# Nanobody variants against a PLAT domain-containing protein

The target is a PLAT domain-containing protein from Neognathae birds, possibly a single domain of it: MPTAARSFLVTLYTGSRWNAGTKVEVFLQLIGQHGRSKFRCLWHQPSPAFQRGSIDCFLITTTRKLGDIRSFRVRLNNDGKSPTWFLSRAEVEDISTRKAWFFLCRKWLFLDENIEAAFKIFLPPLGYT

The starting nanobody and first reference, numbered sequentially: QVQLQESGGGLVQAGGSLRLSCAVSGSSVSSYNMGWYRQAPGKQREFVASIYRQGVIAYRDSVKGRFTISRDNAKNTVYLQMNSLKPEDTAVYYCNAWPRLGPDGRRGPDYWGQGTQVTVSS

Backbone model:
Amino acid sequence: MPTAARSFLVTLYTGSRWNAGTKVEVFLQLIGQHGRSKFRCLWHQPSPAFQRGSIDCFLITTTRKLGDIRSFRVRLNNDGKSPTWFLSRAEVEDISTRKAWFFLCRKWLFLDENIEAAFKIFLPPLGYT
Amino acid sequence: QVQLQESGGGLVQAGGSLRLSCAVSGSSVSSYNMGWYRQAPGKQREFVASIYRQGVIAYRDSVKGRFTISRDNAKNTVYLQMNSLKPEDTAVYYCNAWPRLGPDGRRGPDYWGQGTQVTVSS
């Protein structure tokens, strides 16, 4: 149980509006029915994440049992310049079960935001066909 | 529409290697998230590995370090290199393709191959 890792693919869609992207560090925490992940700094190479119009995917692994995802929390590192980020939408997918949650955001995120799942996308169980 | 054809399965001794291929036709492999799943007799189909459209790769814990998923866009093919095979890896291996969610939260259909048998003898 403490050693049972669970992985989620988080896909974040930065809007295409002028200045929608952000250059500050973005931290994300998954919040589930039964628990929360730790905050994780989201970054990747070779290109910077969260550019205008970008789609950025991150694998978040947790040893905690989260259950169904309810929301996620985003914190932007405050560089003293009032950083903002326009998040159009997001998806979180449990890699092993393919359960997924859709997040309709369409707003400017500011420092510390909680984004609630709009609905759950339930795929049929993987099995015999 | 999209069709997936697995190949490369067979019988191998424990500790051996196999390379599975999944040839994609009817669309570009780069348009889909791709994955490998496996099913042993009497068990549920389970996740093995995935390569997402954006390049993120994920593995089942029990195969990390032994299996490598890759994509060759020129050959429109996904591979699963399986090293250090164990008897518990014995299963039918299935290739799966699924699209990214649309902006309205809707998802197009999944596509599955017919499977290829992998048998690892002790």

All structures and statements about binding here come from prediction, not measurement.

## CDR3 and CDR2 around target Arg98 and Glu93

R107M replaces a binder arginine that rests against target Leu123, near the like charge of target Arg98. Predicted binding is reduced. No reliable pose emerges, so removing the apparent repulsion seems not to compensate for losing the arginine.

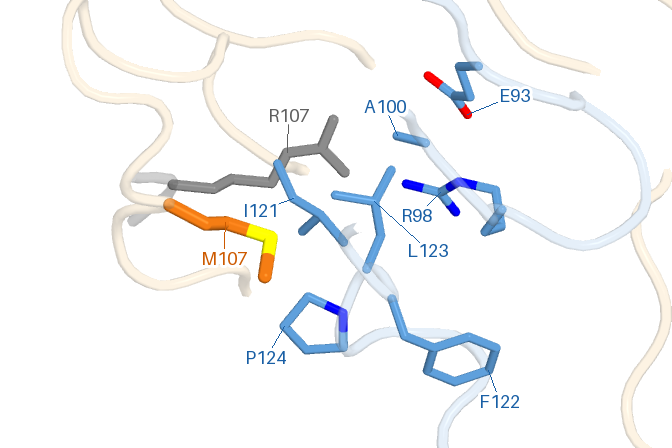
R107M near target Arg98 and Leu123, with the old side chain gray, the new one orange and target residues blue. Dashes in these pictures mark polar contacts in a single prediction; only those that persist from model to model count as bonds in the text.

Y52M and D110E come together. Binder Tyr52 packs against target Leu9, Glu93 and Ile95 and hydrogen-bonds to Glu93, while binder Asp110 forms a salt bridge with target Arg98. The pair is computed to be strongly unfavorable. The pose is uncertain, and either the missing ring or the longer acid could be responsible.

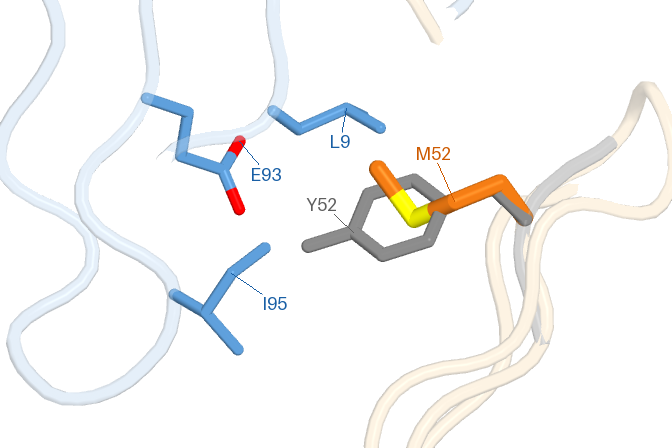
Y52M overlaid on the reference pose, with target Leu9, Glu93 and Ile95.

## The edge near target Phe102

R53L changes a binder residue with no stable contact, and D104I one that grazes target Phe102 and Phe119. Predicted binding improves, and both edits enter the reference. Their contacts are essentially unchanged and do not explain the gain.

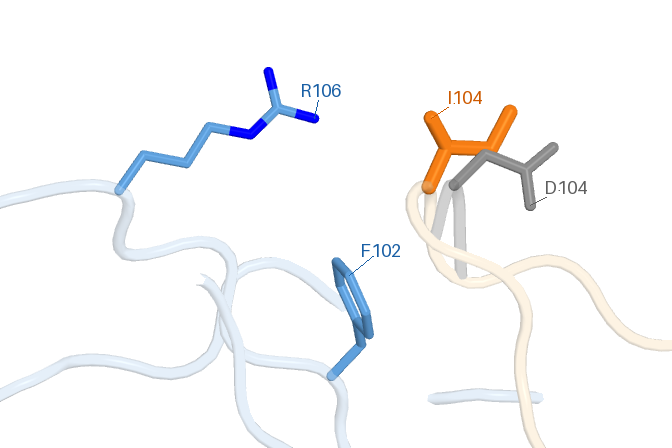
D104I with target Phe102 and Arg106.

G105V adds a side chain where the binder brushes target Phe102, Phe119 and Ile121. This is computed to be unfavorable. Valine only grazes Ile121, and although binder Pro103 gains target Phe102, binder Arg100 loses target Tyr13. The loop may need glycine's flexibility.

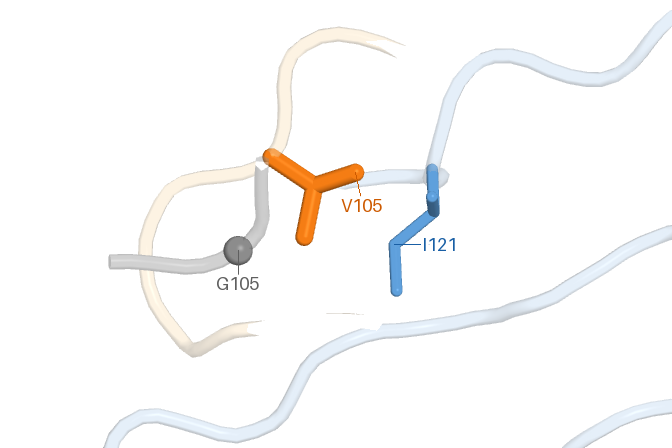
G105V by target Ile121, with the old binder overlaid on the new pose.

## The target's strands, from Leu9 to Glu93

Y52T shortens the binder residue lying on target Leu9, Glu93 and Ile95. Predicted binding falls sharply. No dependable pose remains, and threonine is probably too small to cover this largely hydrophobic patch.

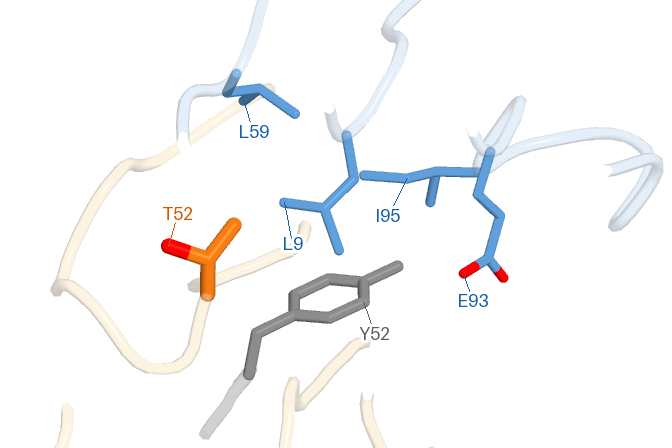
Y52T with target Leu9, Leu59, Glu93 and Ile95.

The next variant combines I57T, L101G and G102N. Binder Ile57 skims target Leu59, Leu101 packs against target Glu91 and Ile121, and Gly102 brushes target Arg89 and Phe102. The combination is computed to be favorable and becomes the reference. Thr57 still skims Leu59, while the binder backbone now hydrogen-bonds to target Arg89 and Glu91 through Gly101, and to Arg89 through Asn102.

Binder Leu53 settles on target Ile55 and Cys57, Tyr52 trades Glu93 for Cys57, and Phe47 loses target Ser96. Polar backbone groups plausibly suit the charged Arg89 and Glu91 better than leucine does, but no edit is tested alone.

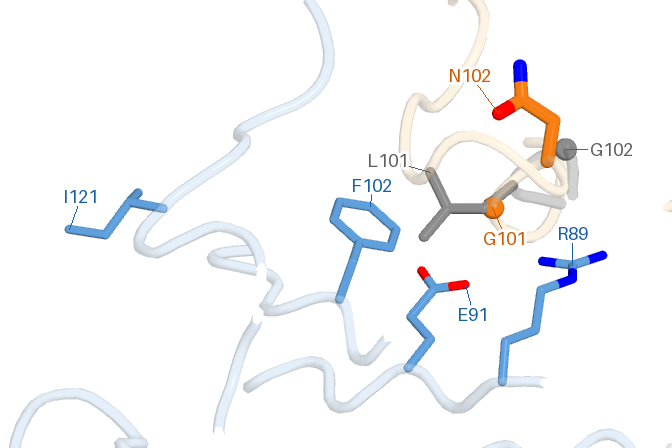
L101G and G102N with target Arg89, Glu91, Phe102 and Ile121.

Y52Q puts an amide in place of the binder ring that now covers target Leu9, Cys57 and Ile95. Predicted binding is greatly reduced, with no trustworthy pose. Since methionine, threonine and glutamine all appear in poor variants, the broad aromatic surface probably matters.

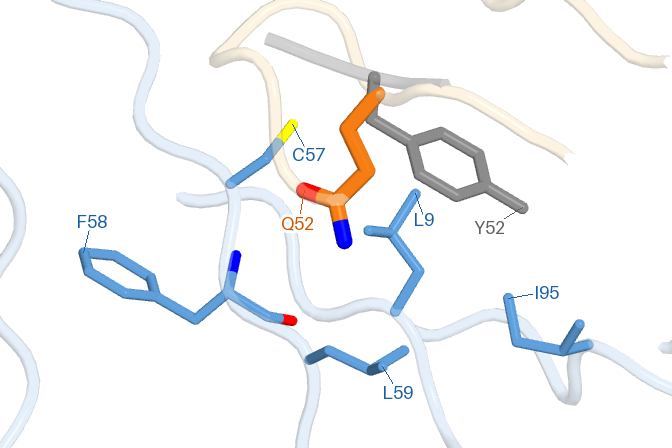
Y52Q overlaid on the reference pose, with target Leu9, Cys57 and Ile95.

N33R, T57W and W98Y are made together. Binder Asn33 grazes target Leu9 and Glu93, Thr57 grazes target Leu59, and Trp98 hydrogen-bonds to target Glu93 and lies against Arg98. The set is computed to be very unfavorable. The pose is unresolved; crowding by the larger residues at 33 and 57 is one possibility.

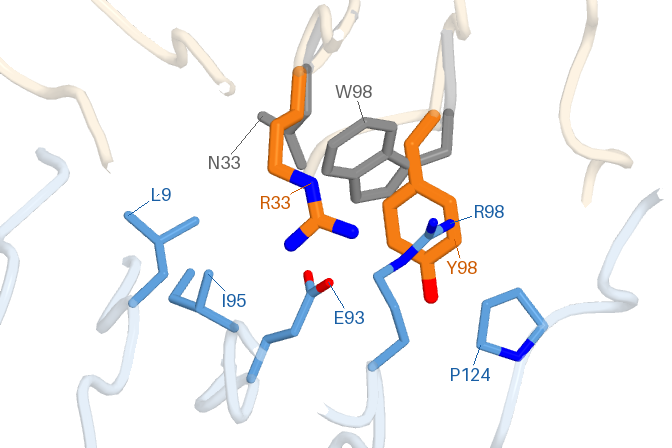
W98Y and N33R overlaid on the reference pose, with target Leu9, Glu93 and Arg98.

L53M alters the binder side chain packed on target Ile55 and Cys57. Predicted binding drops steeply. Methionine makes no lasting contact, and binder Tyr52 also loses Cys57. Leucine's branched shape seems to count, beyond hydrophobicity alone.

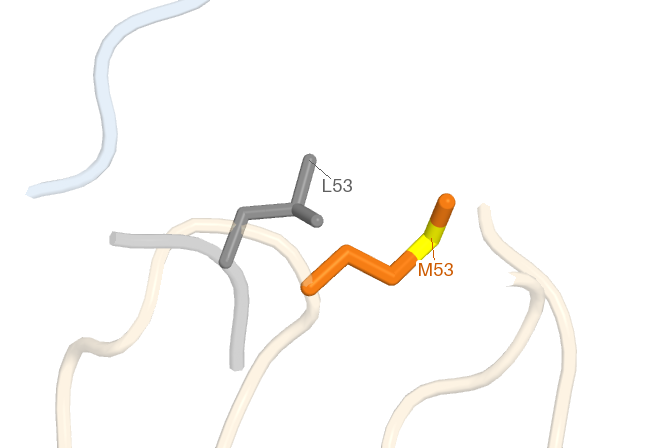
L53M, with the old binder overlaid on the new pose and no target residue near enough to draw.

## The charged patch and target His44

G105P, R106L and D110N change a binder glycine brushing target Phe102 and Phe119, an arginine without stable contacts, and the aspartate paired with target Arg98. Together they are computed to be strongly unfavorable. Pro105 and Leu106 make no stable contact, and Asn110 rests on target Pro124. Binder Asn96 loses its bond to Arg98, and binder Trp98 and Arg107 lose theirs to target Glu93. Neutralizing the acid may unravel this network, though proline could also distort the loop.

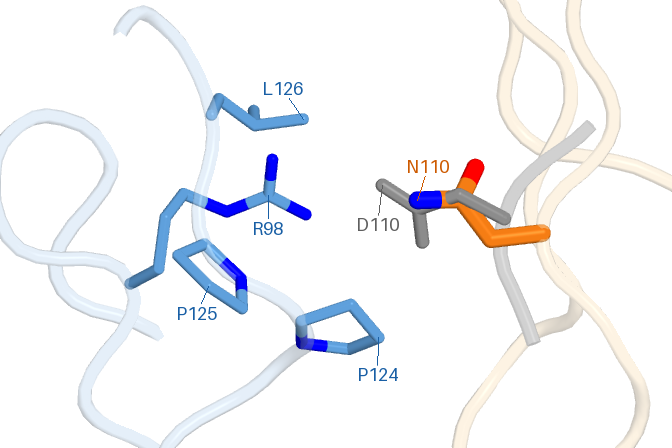
D110N with target Arg98 and Pro124.

Q54Y is paired with R107I. Binder Gln54 packs against target His44 and Asp56 and hydrogen-bonds to the backbone of Ile55 and Cys57. Binder Arg107 now forms salt bridges with target Glu91 and Glu93 and leans on Phe122. Predicted binding is much reduced, and the pose is unreliable. Each edit removes a polar anchor, so either could be the cause.

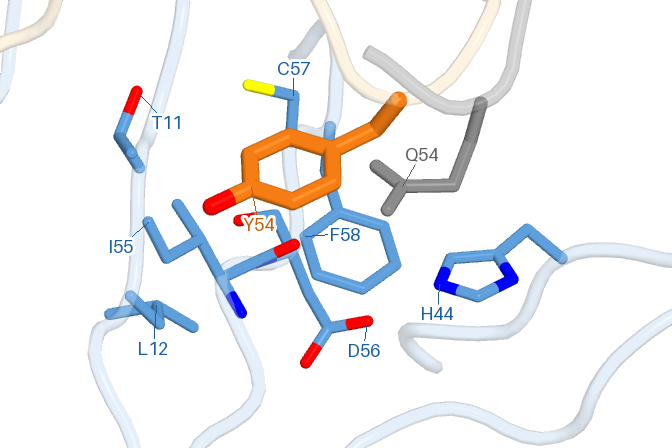
Q54Y overlaid on the reference pose, with target His44, Ile55, Asp56 and Cys57.

W98Y alone swaps the binder ring that bonds to target Glu93 and lies against target Arg98. Predicted binding is improved, and the edit is carried forward. Tyrosine keeps these interactions and also packs against Glu93, suggesting that the smaller ring fits better. Binder Gln54 gains a hydrogen bond to target His44, while binder Asn96 loses its bond to Arg98. The earlier loss with W98Y therefore probably involves N33R or T57W.

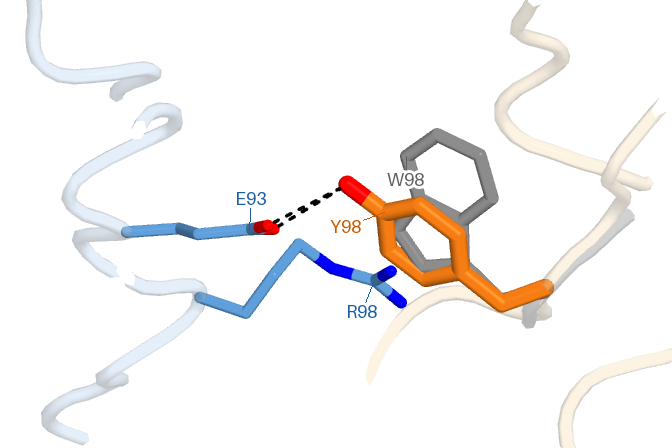
W98Y with target Glu93 and Arg98.

## The strands around target Ile55, and target Arg89

N33M and R100W replace binder residues with only glancing contacts: Asn33 with target Leu9, and Arg100 with target Thr11, Tyr13, Ile55 and Glu91. The variant is computed to be highly unfavorable. No credible pose shows why, but light contact need not mean room for hydrophobic bulk.

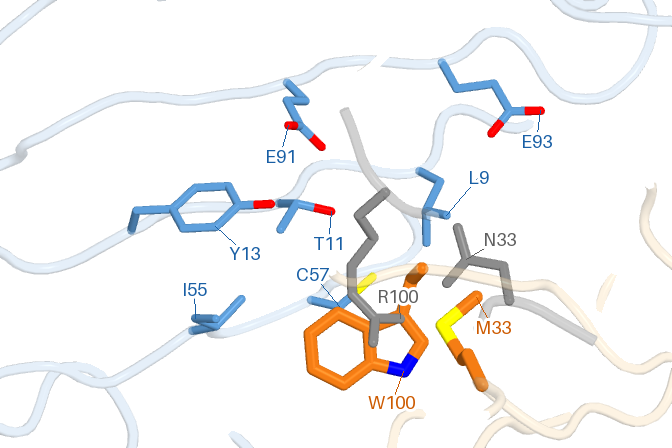
R100W and N33M with target Leu9, Thr11, Tyr13, Ile55 and Glu91.

Q54G removes the binder amide bonded to target His44 and the Ile55 and Cys57 backbone, while Y98W restores tryptophan beside target Glu93 and Arg98. Predicted binding is far weaker, and the pose is uncertain. Tryptophan is tolerated in earlier references, so suspicion falls mainly on losing glutamine.

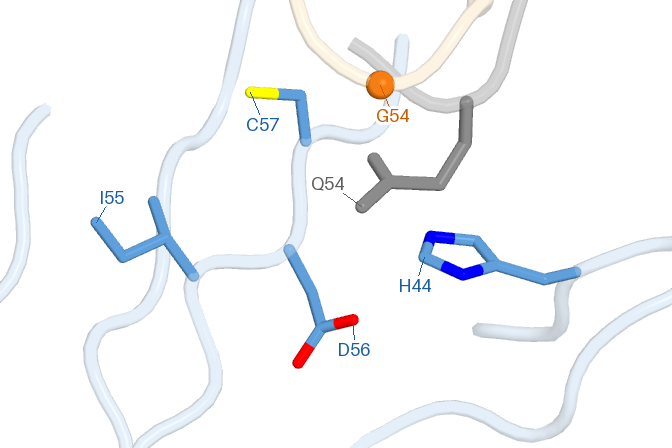
Q54G with target His44, Ile55, Asp56 and Cys57.

P103R replaces a binder proline resting on target Arg89. Predicted binding is essentially unchanged, so proline stays. Arginine keeps that packing and its backbone bonds to target Arg106, while binder Asn102 regains a backbone bond to Arg89. These additions bring no evident benefit.

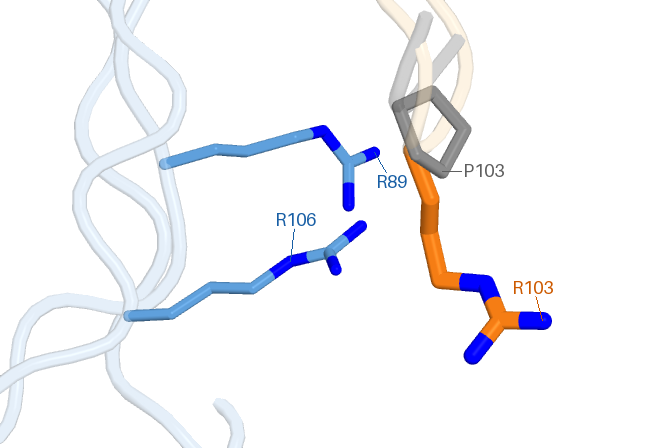
P103R with target Arg89 and Arg106.

Q54D puts an acid in place of the binder amide that reaches target His44, Asp56 and the neighboring backbone. This is computed to be strongly unfavorable, with no dependable pose. Aspartate is shorter, cannot donate hydrogen bonds and may repel Asp56. Loss of the amide would also fit the tyrosine and glycine variants.

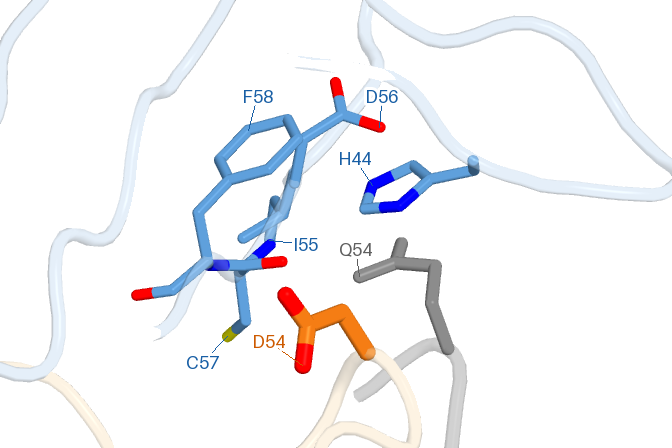
Q54D overlaid on the reference pose, with target His44, Ile55, Asp56 and Cys57.

P103S places a small polar residue where the binder packs against target Arg89. The computed effect is about neutral, and the reference stands. Serine gives up that packing, but its backbone bonds to target Arg106 and that of binder Asn102 to Arg89. Binder Tyr98 loses its bond to target Glu93, and binder Arg107 no longer lies near target Arg98. Side-chain identity seems to matter little at 103.

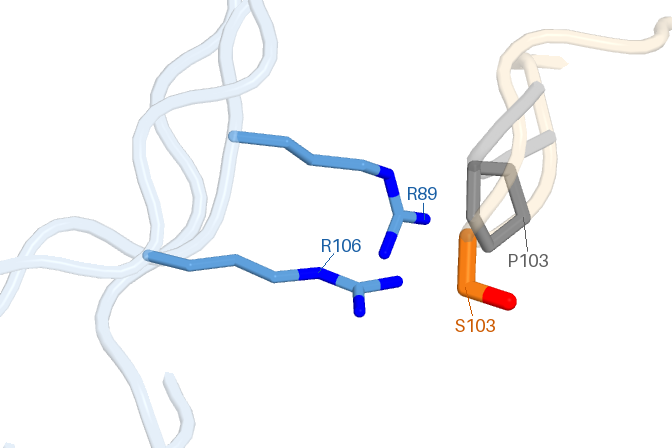
P103S with target Arg89 and Arg106.

## CDR3 from target Glu93 to Phe102

Y98N, G105I and D110N replace the binder ring on target Glu93 and Arg98, the glycine grazing target Phe102, and the acid paired with Arg98. Predicted binding is greatly reduced. The pose shifts: Asn98 only brushes Arg98, Asn110 only brushes target Pro124, and Ile105 has no stable partner. Binder Asn102 and Pro103 find target Phe119, Phe102 and Ile121, but contacts with target Arg89 and Leu59 are lost. The new hydrophobic packing apparently cannot replace the ring and salt bridge, though the edits are not separated.

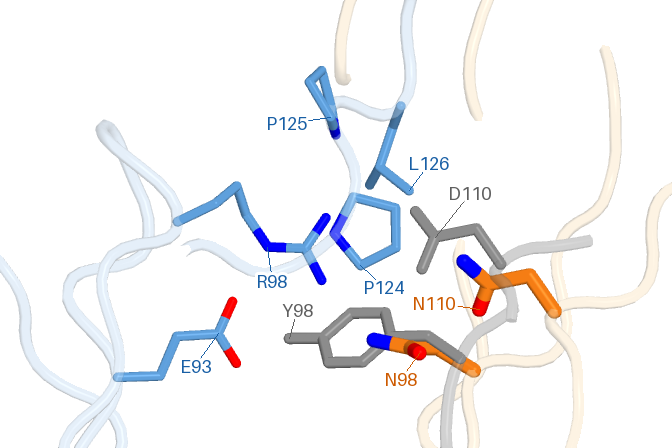
Y98N and D110N with target Glu93, Arg98 and Pro124.

## What the target wants

The best design carries R53L, I57T, W98Y, L101G, G102N and D104I. Its modelled interface is confident, and its predicted binding is far better than the start's.

Its sequence is: QVQLQESGGGLVQAGGSLRLSCAVSGSSVSSYNMGWYRQAPGKQREFVASIYLQGVTAYRDSVKGRFTISRDNAKNTVYLQMNSLKPEDTAVYYCNAYPRGNPIGRRGPDYWGQGTQVTVSS

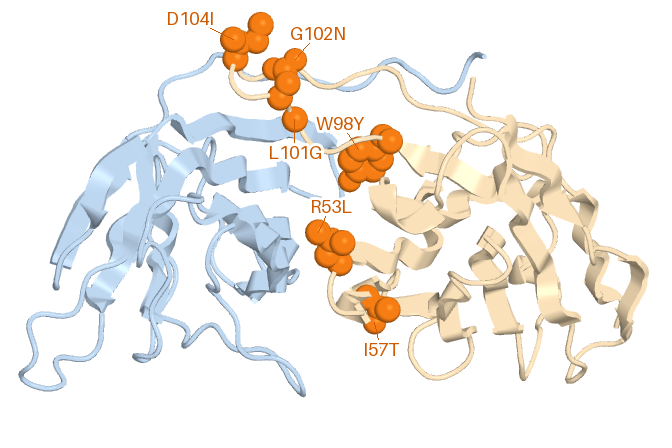
The final complex, with the target pale blue, the binder pale orange and side chains that differ from the start as orange spheres.

In CDR2, the predictions favor aromatic Tyr52 over target Leu9 and Cys57, branched Leu53 on target Ile55 and Cys57, and the Gln54 amide bonding to target His44 and the strand backbone. Binder Phe47, Val56 and Ala58 add hydrophobic packing, though none is varied.

In CDR3, they favor tyrosine at 98 against target Glu93 and Arg98, and Arg107 facing target Glu91 and Glu93. With evidence only from combined edits, they also favor Asp110 paired with target Arg98 and Gly101 offering its backbone to target Arg89 and Glu91. Binder position 103 accepts proline, arginine or serine.

The predictions argue against losing the ring at binder position 52, methionine at 53, an acid at 54, and hydrophobic replacements for Gly105 or Arg107. Less certainly, they discourage enlarging Asn33 or altering Asp110.